# Shaping a minibinder against an ArsR family regulator

The target is an ArsR family transcriptional regulator from Bacillota: MDERLCSMEAEFFKALAHPTRVRILKHLKEGEKCVCEFTEDLDIEQSNMSQHLAILRKQNIVGCRKEGLKVIYKVNYPQIYEILNLVEDILVSQVNETLSLLNKRNKGKGGE

The starting design is a 64-residue minibinder: SRLSKSDYQSIAERVDDLESRLDQAEEIRDEDDDDDEEYREAIEELIARIEDMLDFLREILAQN

This is the structural model for those sequences.
């Protein structure tokens, strides 16, 4: 019982833990998109795309509806983009920290 | 419905920053003639990581 929230959080992060699913979410920031737009924009086979969308949908990160023959997807919680932005900030900070260390060593060697 | 103006600008600023960092890393690599292989590998790895990040962010900007 004391592990239940941690398990739920872990399953949520697992849904985000794939480059394709991050790309899907980033493209949905523009607004709702149909599956046809994903396969074209992301150059991903439709069966693979459906699998990724199902994973996101299981965690309620995305929702879908039918409009005629099209299936339209949207992000249910805009807060997901705050999470992605924080991850990107961390990645940029890591770049800046590594670059600073390499630059300090270069200057310390006298530019050999 | 579409990327907001502030979202687009934020991504573009991150691209600009990373492009500047890539230039700095490439300058370090091009000027380095040190026999320290670990140092050279670190520079190349940083460059590759920045390029991967730029590829992704530029794709998002192009989807406008």
């Amino acid at each position: 019982m004391d592990e239940r929230l941690c398990s739920m959080e872990a399953e949520f992060f697992k849904a985000l833990a794939h480059p394709t699913r991050v790309r899907i979410l980033k493209h949905l920031k523009e607004g709702e998109k149909c599956v046809c737009e994903f396969t074209e924009d992301l150059d991903i086979e439709q069966s693979n795309m459906s699998q990724h969308l199902a994973i996101l949908r299981k965690q309620n990160i995305v929702g879908c509806r039918k409009e005629g023959l099209k299936v339209i997807y949207k992000v249910n919680y805009p807060q997901i983009y705050e999470i992605l932005n924080l991850v990107e900030d961390i990645l940029v900070s890591q770049v800046n920290e590594t670059l600073s260390l390499l630059n300090k060593r270069n200057k310390g060697k006298g530019g050999e | 419905s579409r990327l907001s103006k502030s979202d687009y600008q934020s991504i573009a600023e991150r691209v600009d920053d990373l492009e500047s960092r890539l230039d700095q890393a490439e300058e370090i690599r091009d000027e380095d003639d040190d026999d320290d292989e670990e140092y050279r590998e670190a520079i190349e790895e940083l460059i590759a990581r920045i390029e991967d990040m730029l590829d992704f962010l530029r794709e998002i900007l192009a989807q406008n």

The binder's two helices lie along a helical stretch of the target that runs from acidic Glu88 and Asp89, through hydrophobic Val92, Val95, Leu99 and Leu102, to basic Arg105 and Lys109. They also reach a second target patch around Lys26 and Lys29. All structures and outcomes here come from computer prediction, not from an assay.

## Around target Glu88 and Lys26

Q: Does the Ser10Gln, Leu57Tyr mutant bind more tightly or more loosely than the starting design?

A: More tightly, by prediction, so it becomes the best design so far. On the binder's first helix, Ser10 has no steady partner, whereas Gln10 hydrogen-bonds to target Asn85. On the second, Leu57 only grazes target Glu88, whereas Tyr57 rests against it and adds a hydrogen bond. Both new side chains offer a polar group at longer reach, though this mutant cannot divide the credit between them.

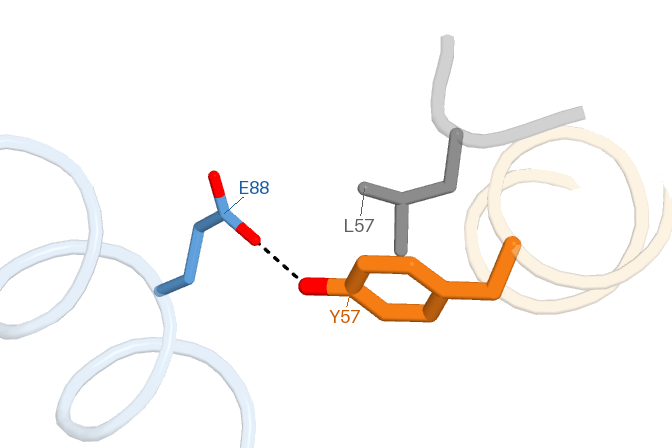
Leu57Tyr beside target Glu88, with the old side chain gray, the new one orange and the target blue. Only one of the repeated predictions is pictured each time, with dashes for its possible hydrogen bonds; some don't hold up in repeat predictions, and the text doesn't count them.

Q: Does binding get worse or better with Phe56Tyr?

A: Better, the prediction says, and the substitution is carried forward. Phe56, on the binder's second helix, lies against target Lys26. Tyrosine keeps the aromatic ring and adds a hydroxyl, and its new hydrogen bond to that lysine probably explains the gain.

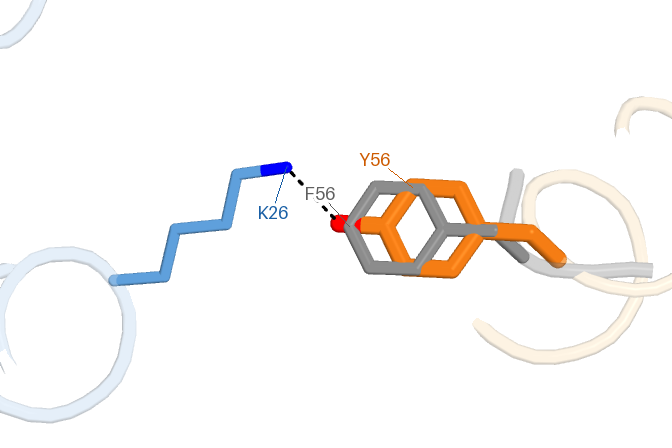
Phe56Tyr beside target Lys26.

## Along the target from Asn85 to Lys109

Q: Would the Gln10Asn, Tyr39Val mutant bind less well than the best design so far?

A: Yes, it is predicted to bind less well, and is dropped. The binder's shorter Asn10 loses the hydrogen bond to target Asn85. On its second helix, Val39 still touches target Arg105 but gives up tyrosine's packing and backbone hydrogen bond with target Leu102. Either loss of reach could be responsible.

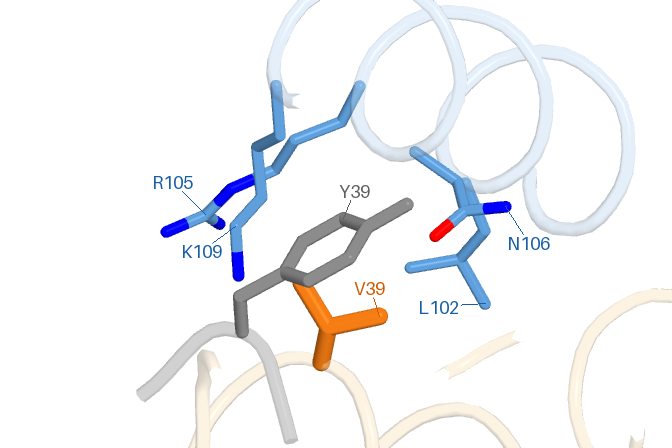
Tyr39Val with target Leu102, Arg105, Asn106 and Lys109.

Q: Does Asp17Ser tighten or loosen binding?

A: Neither; predicted binding is about the same, and Asp17 stays. This first-helix aspartate hydrogen-bonds to target Asn96, while serine only brushes that residue and target Val92. The bond appears dispensable.

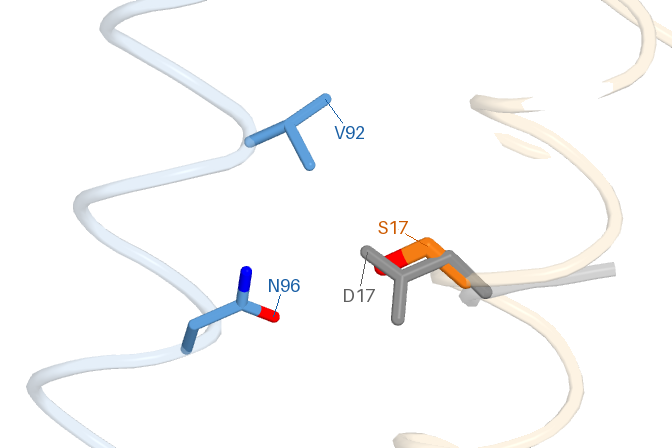
Asp17Ser near target Val92 and Asn96.

Q: Is binding worse or better with Arg14Lys?

A: Worse, as modelled, so Arg14 stays. From the binder's first helix, arginine forms salt bridges with target Glu88 and Asp89, hydrogen-bonds to Asn85, including its backbone, and leans on Val92. Lysine keeps only the salt bridges, and binder Asp17 also loses its bond to target Asn96. Charge alone seems insufficient here: arginine's broad guanidinium group can serve more partners at once than lysine's amine.

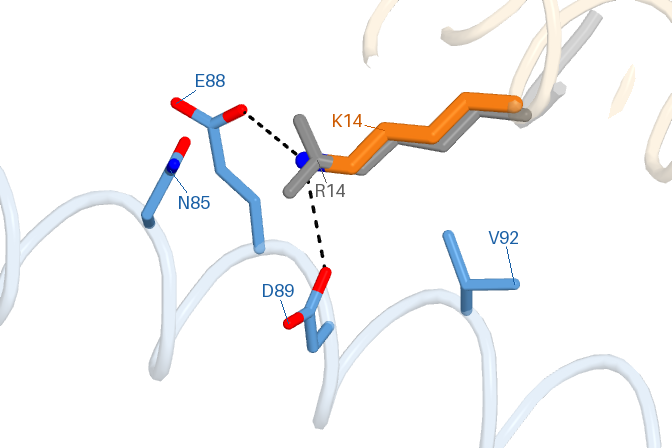
Arg14Lys among target Asn85, Glu88, Asp89 and Val92.

Q: Would Ala25Leu weaken binding?

A: Yes, weaker binding is expected, and alanine is retained. Ala25, on the binder's first helix, hardly reaches target Leu99, while leucine packs against it. An added hydrophobic contact would ordinarily look helpful, so the contacts do not explain this loss.

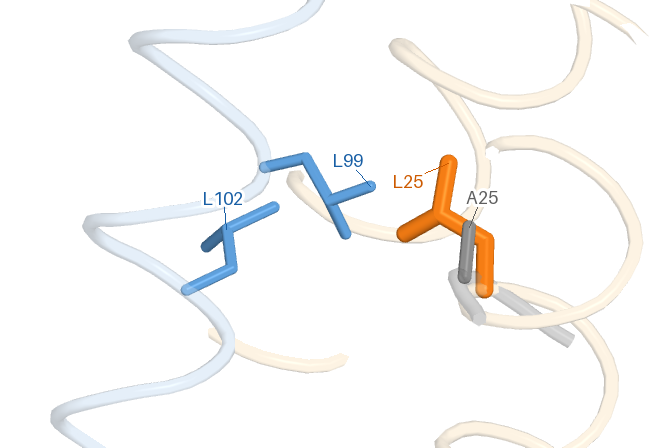
Ala25Leu near target Leu99 and Leu102.

Q: Does the Asp17Asn, Asp34Glu mutant hold the target more tightly or more loosely?

A: About equally in the prediction, and neither substitution is kept. Binder Asn17 gives up the hydrogen bond to target Asn96. In the binder's loop, Asp34 touches target Lys109 and forms a salt bridge with it, but Glu34 finds no steady partner. These links may matter little, or new packing elsewhere, such as binder Leu18 on target Val95, may compensate.

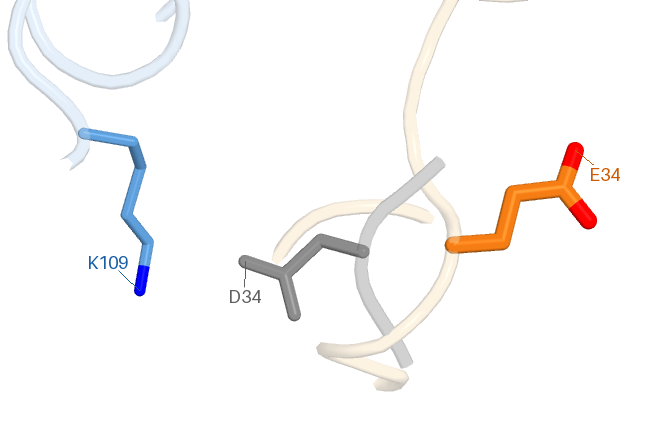
Asp34Glu with target Lys109.

## Target Lys29 and the surface around Leu99

Q: Does Asp7Glu make binding worse or better?

A: Neither, by prediction, and the best design so far is unchanged. At this position on the binder's first helix, both acids form a salt bridge with target Lys29. The flexible lysine presumably accommodates either length.

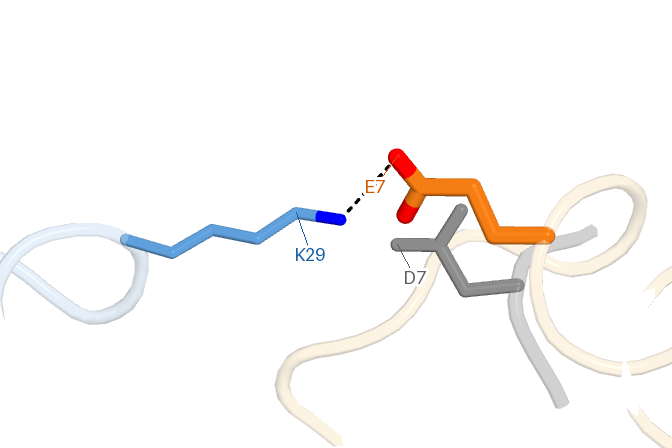
Asp7Glu beside target Lys29.

Q: Would the Ser1Tyr, Ala25Phe, Arg49Gln mutant bind less well?

A: Yes, far less well in the prediction, and it is discarded. Beforehand, binder Ser1 at the chain's start has no steady contact, Ala25 grazes target Leu99, and second-helix Arg49 skims target Gln94, Val95 and Thr98. The mutant cannot be placed reliably on the target, so its contacts are unknown. Trouble from bulk at position 25 would fit the leucine result, but the other substitutions cannot be cleared.

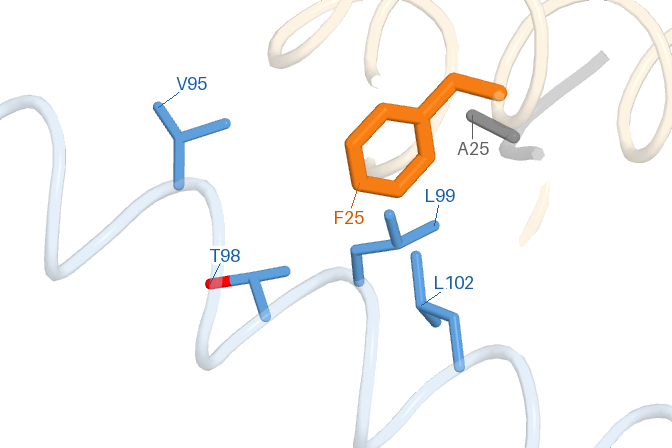
Ala25Phe with target Val95, Thr98, Leu99 and Leu102.

Q: Is binding tighter or looser with Gln24Ile?

A: Neither; it is computed to bind about as well, and Gln24 remains. Both side chains rest on target Leu99 from the binder's first helix. A more hydrophobic residue brings no evident benefit, even though binder Ala42 also gains contact with target Leu102.

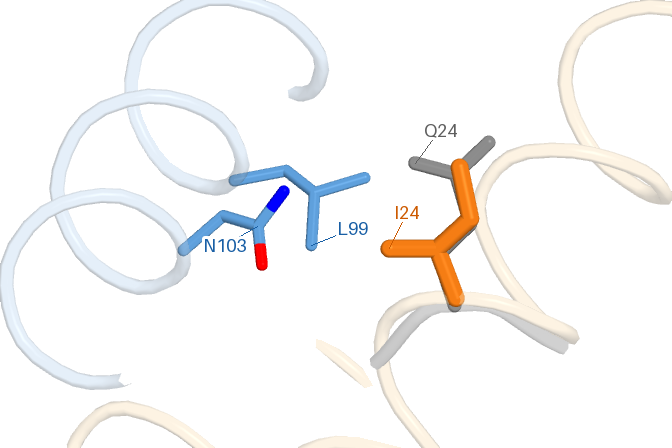
Gln24Ile near target Leu99 and Asn103.

## The target's acidic patch and neighboring valines

Q: Does binding get worse or better with Gln10Arg, Arg14Ser and Leu18Phe together?

A: Far worse, as predicted binding goes, and none of these first-helix substitutions is kept. Binder Arg10 trades the hydrogen bond to target Asn85 for a salt bridge with Glu88, but sits near the like charge of target Lys29. Binder Ser14 loses all of arginine's contacts, while Phe18 packs against target Val92 where leucine grazed Val95. Losing the Arg14 network is a plausible cause, given the lysine result, although it is not isolated here.

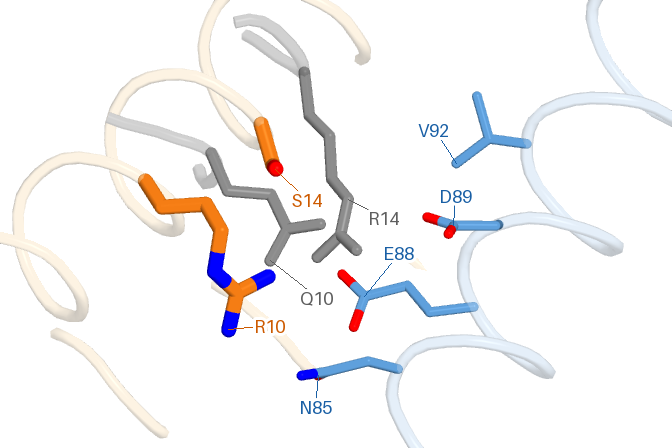
Arg14Ser and Gln10Arg with target Asn85, Glu88, Asp89 and Val92.

Q: Would the Leu18Lys, Asp34Thr mutant bind less well than the best design so far?

A: Yes, it is expected to bind far less well, and is set aside. Binder Lys18 exchanges a light touch on target Val95 for a salt bridge with Asp89, and binder Thr34 leaves target Lys109 to graze Asn106. The whole binder shifts, separating its Gln10, Arg14 and Asp17 from their respective contacts with target Asn85, Val92 and Asn96. The new lysine may pull it out of register by seeking an acid beyond the hydrophobic surface.

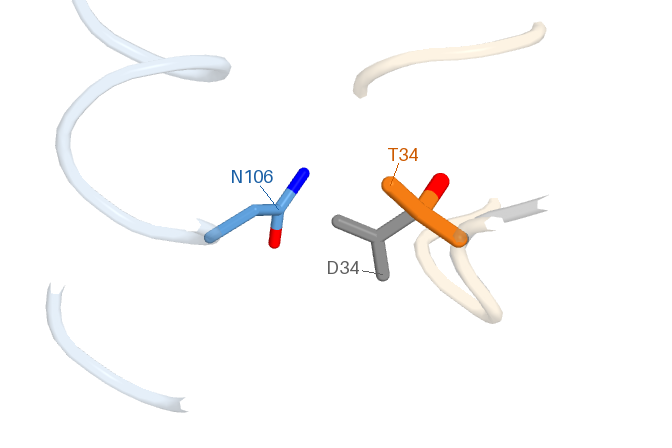
Asp34Thr near target Asn106, with the old binder laid onto the new pose.

Q: Does the reversion Tyr57Leu bind more tightly or more loosely?

A: Much more loosely, by prediction, so Tyr57 stays. Leucine scarcely reaches target Glu88, losing both the hydrogen bond and the packing. This single substitution isolates part of the first mutant and shows that the tyrosine matters in its own right.

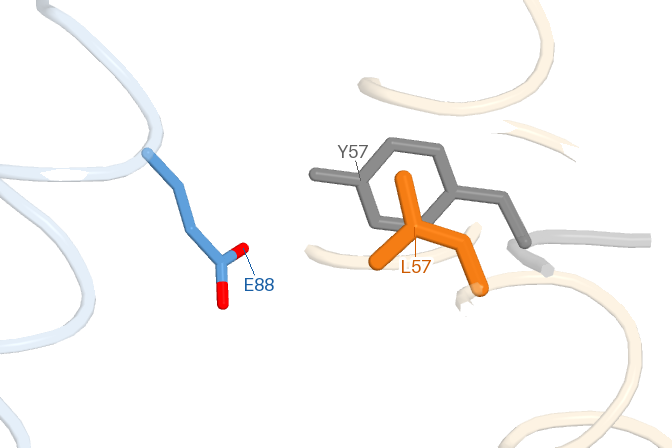
Tyr57Leu beside target Glu88.

Q: Is binding worse or better with Arg21Met and Ile43Arg?

A: Neither, as modelled, and the pair is not adopted. On the binder's first helix, Met21 loses arginine's hydrogen bond to target Asn96, keeps the packing on Asn96 and Leu99, and adds Val95. On the second, Arg43 lies against target Leu102, which isoleucine only brushes. Binder Asp17 also loses its bond to target Asn96, again suggesting that hydrogen bonds there are optional.

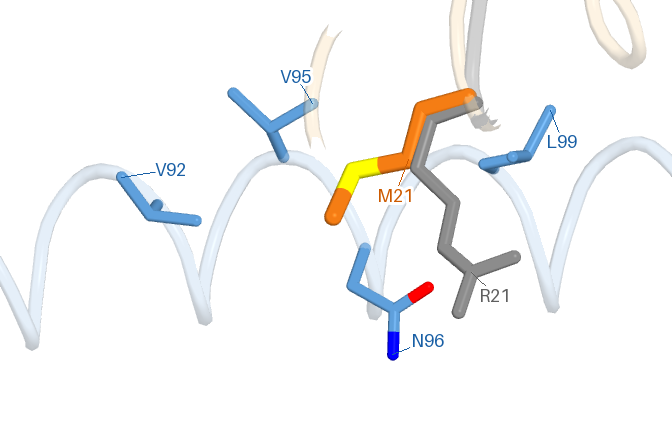
Arg21Met with target Val92, Val95, Asn96 and Leu99.

Q: Would Tyr57Asn weaken binding?

A: Yes, predicted binding is far weaker, and tyrosine is retained. Binder Asn57 still hydrogen-bonds to target Glu88 but no longer packs against it, and binder Arg14 loses its bond to the backbone of target Asn85. Since neither leucine nor asparagine can stand in, the position probably needs tyrosine's combination of reach, ring surface and polar tip.

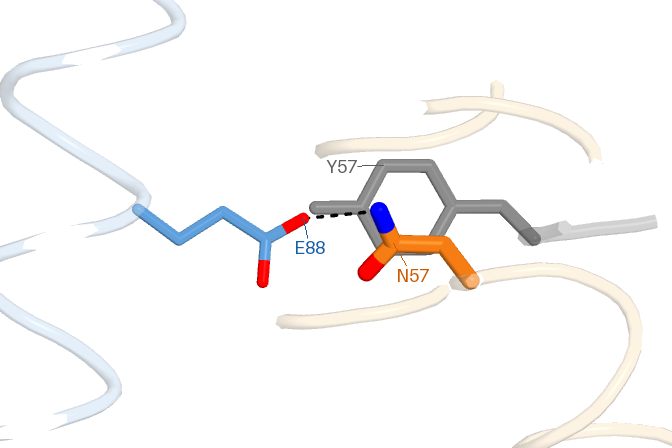
Tyr57Asn beside target Glu88.

## Around target Leu102 and Asn106

Q: Does the Asp34Ile, Ile43Gln mutant bind more tightly or more loosely?

A: Far more loosely in the prediction, and it is dropped. Binder Ile34 swaps the salt bridge with target Lys109 for packing on Arg105, while binder Gln43 makes fuller contact with target Leu102. The contacts do not explain so large a loss, because other mutants shed that salt bridge harmlessly. A branched hydrophobic residue may suit the acidic loop poorly, but neither substitution is tested alone.

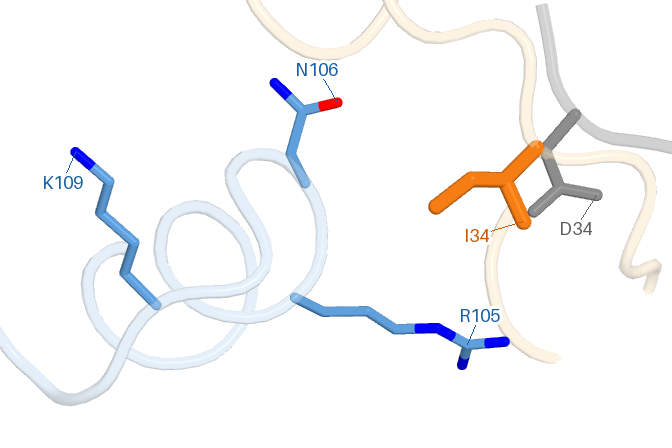
Asp34Ile with target Arg105, Asn106 and Lys109.

Q: Does binding get worse or better with Asp7Glu, Arg21Ala and Ile28Leu?

A: Better, the prediction says, and all three first-helix substitutions are kept. Binder Glu7 preserves the salt bridge with target Lys29, while Ala21 surrenders arginine's hydrogen bond and packing around target Asn96 and Leu99. Binder Leu28 keeps isoleucine's contacts with target Asn103 and Asn106 and adds Leu102. Elsewhere, binder Leu18 settles onto target Val95, and binder Asp34 leaves target Lys109. Because Asp7Glu is neutral alone, the gain probably involves the other two, perhaps through a closer hydrophobic fit.

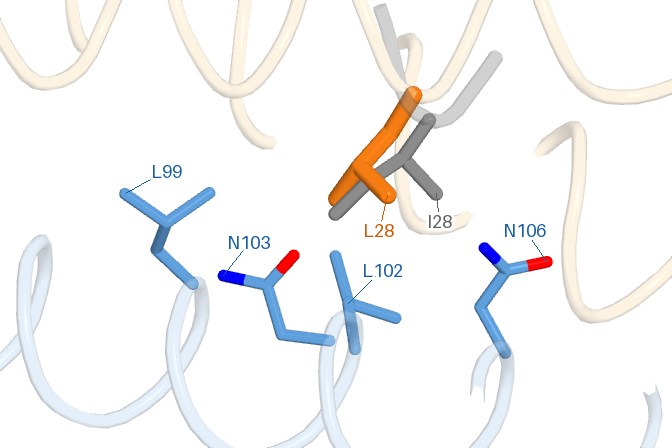
Ile28Leu with target Leu99, Leu102, Asn103 and Asn106.

## The whole interface

The best design overall is: SRLSKSEYQQIAERVDDLESALDQAEELRDEDDDDDEEYREAIEELIARIEDMLDYYREILAQN

It carries Asp7Glu, Ser10Gln, Arg21Ala, Ile28Leu, Phe56Tyr and Leu57Tyr. It is predicted to bind far better than the starting design, with a confidently modelled interface.

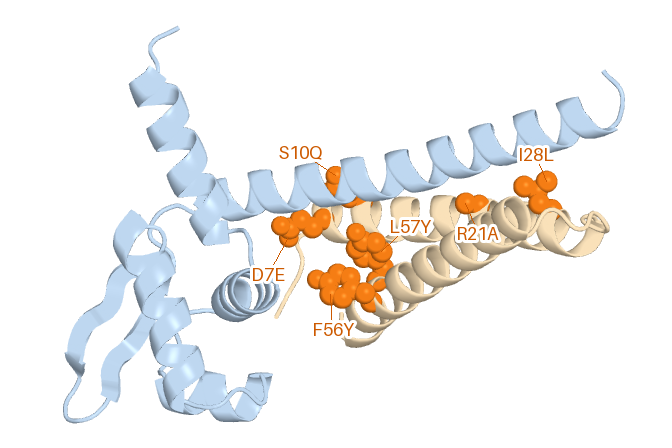
The final complex, with the target pale blue, the binder pale orange and side chains that differ from the start as orange spheres.

The predictions favor side chains that pack and hydrogen-bond at once. The clearest cases are binder Arg14 and Tyr57 at the acidic patch around target Glu88, along with binder Tyr56 at target Lys26. Binder Gln10 at target Asn85 and binder Tyr39 and Leu28 at target Leu102 also look useful, though their evidence comes from combined substitutions. Binder Leu18, Leu46, Ile50 and Met53 cover the target's hydrophobic middle, with the last three untested, and either acid serves at binder position 7.

Hydrogen bonds to target Asn96 appear optional. The predictions disfavor lysine at binder position 14, leucine or asparagine at 57 and bulk at 25, and, less certainly, a positive charge at 18 or isoleucine at 34.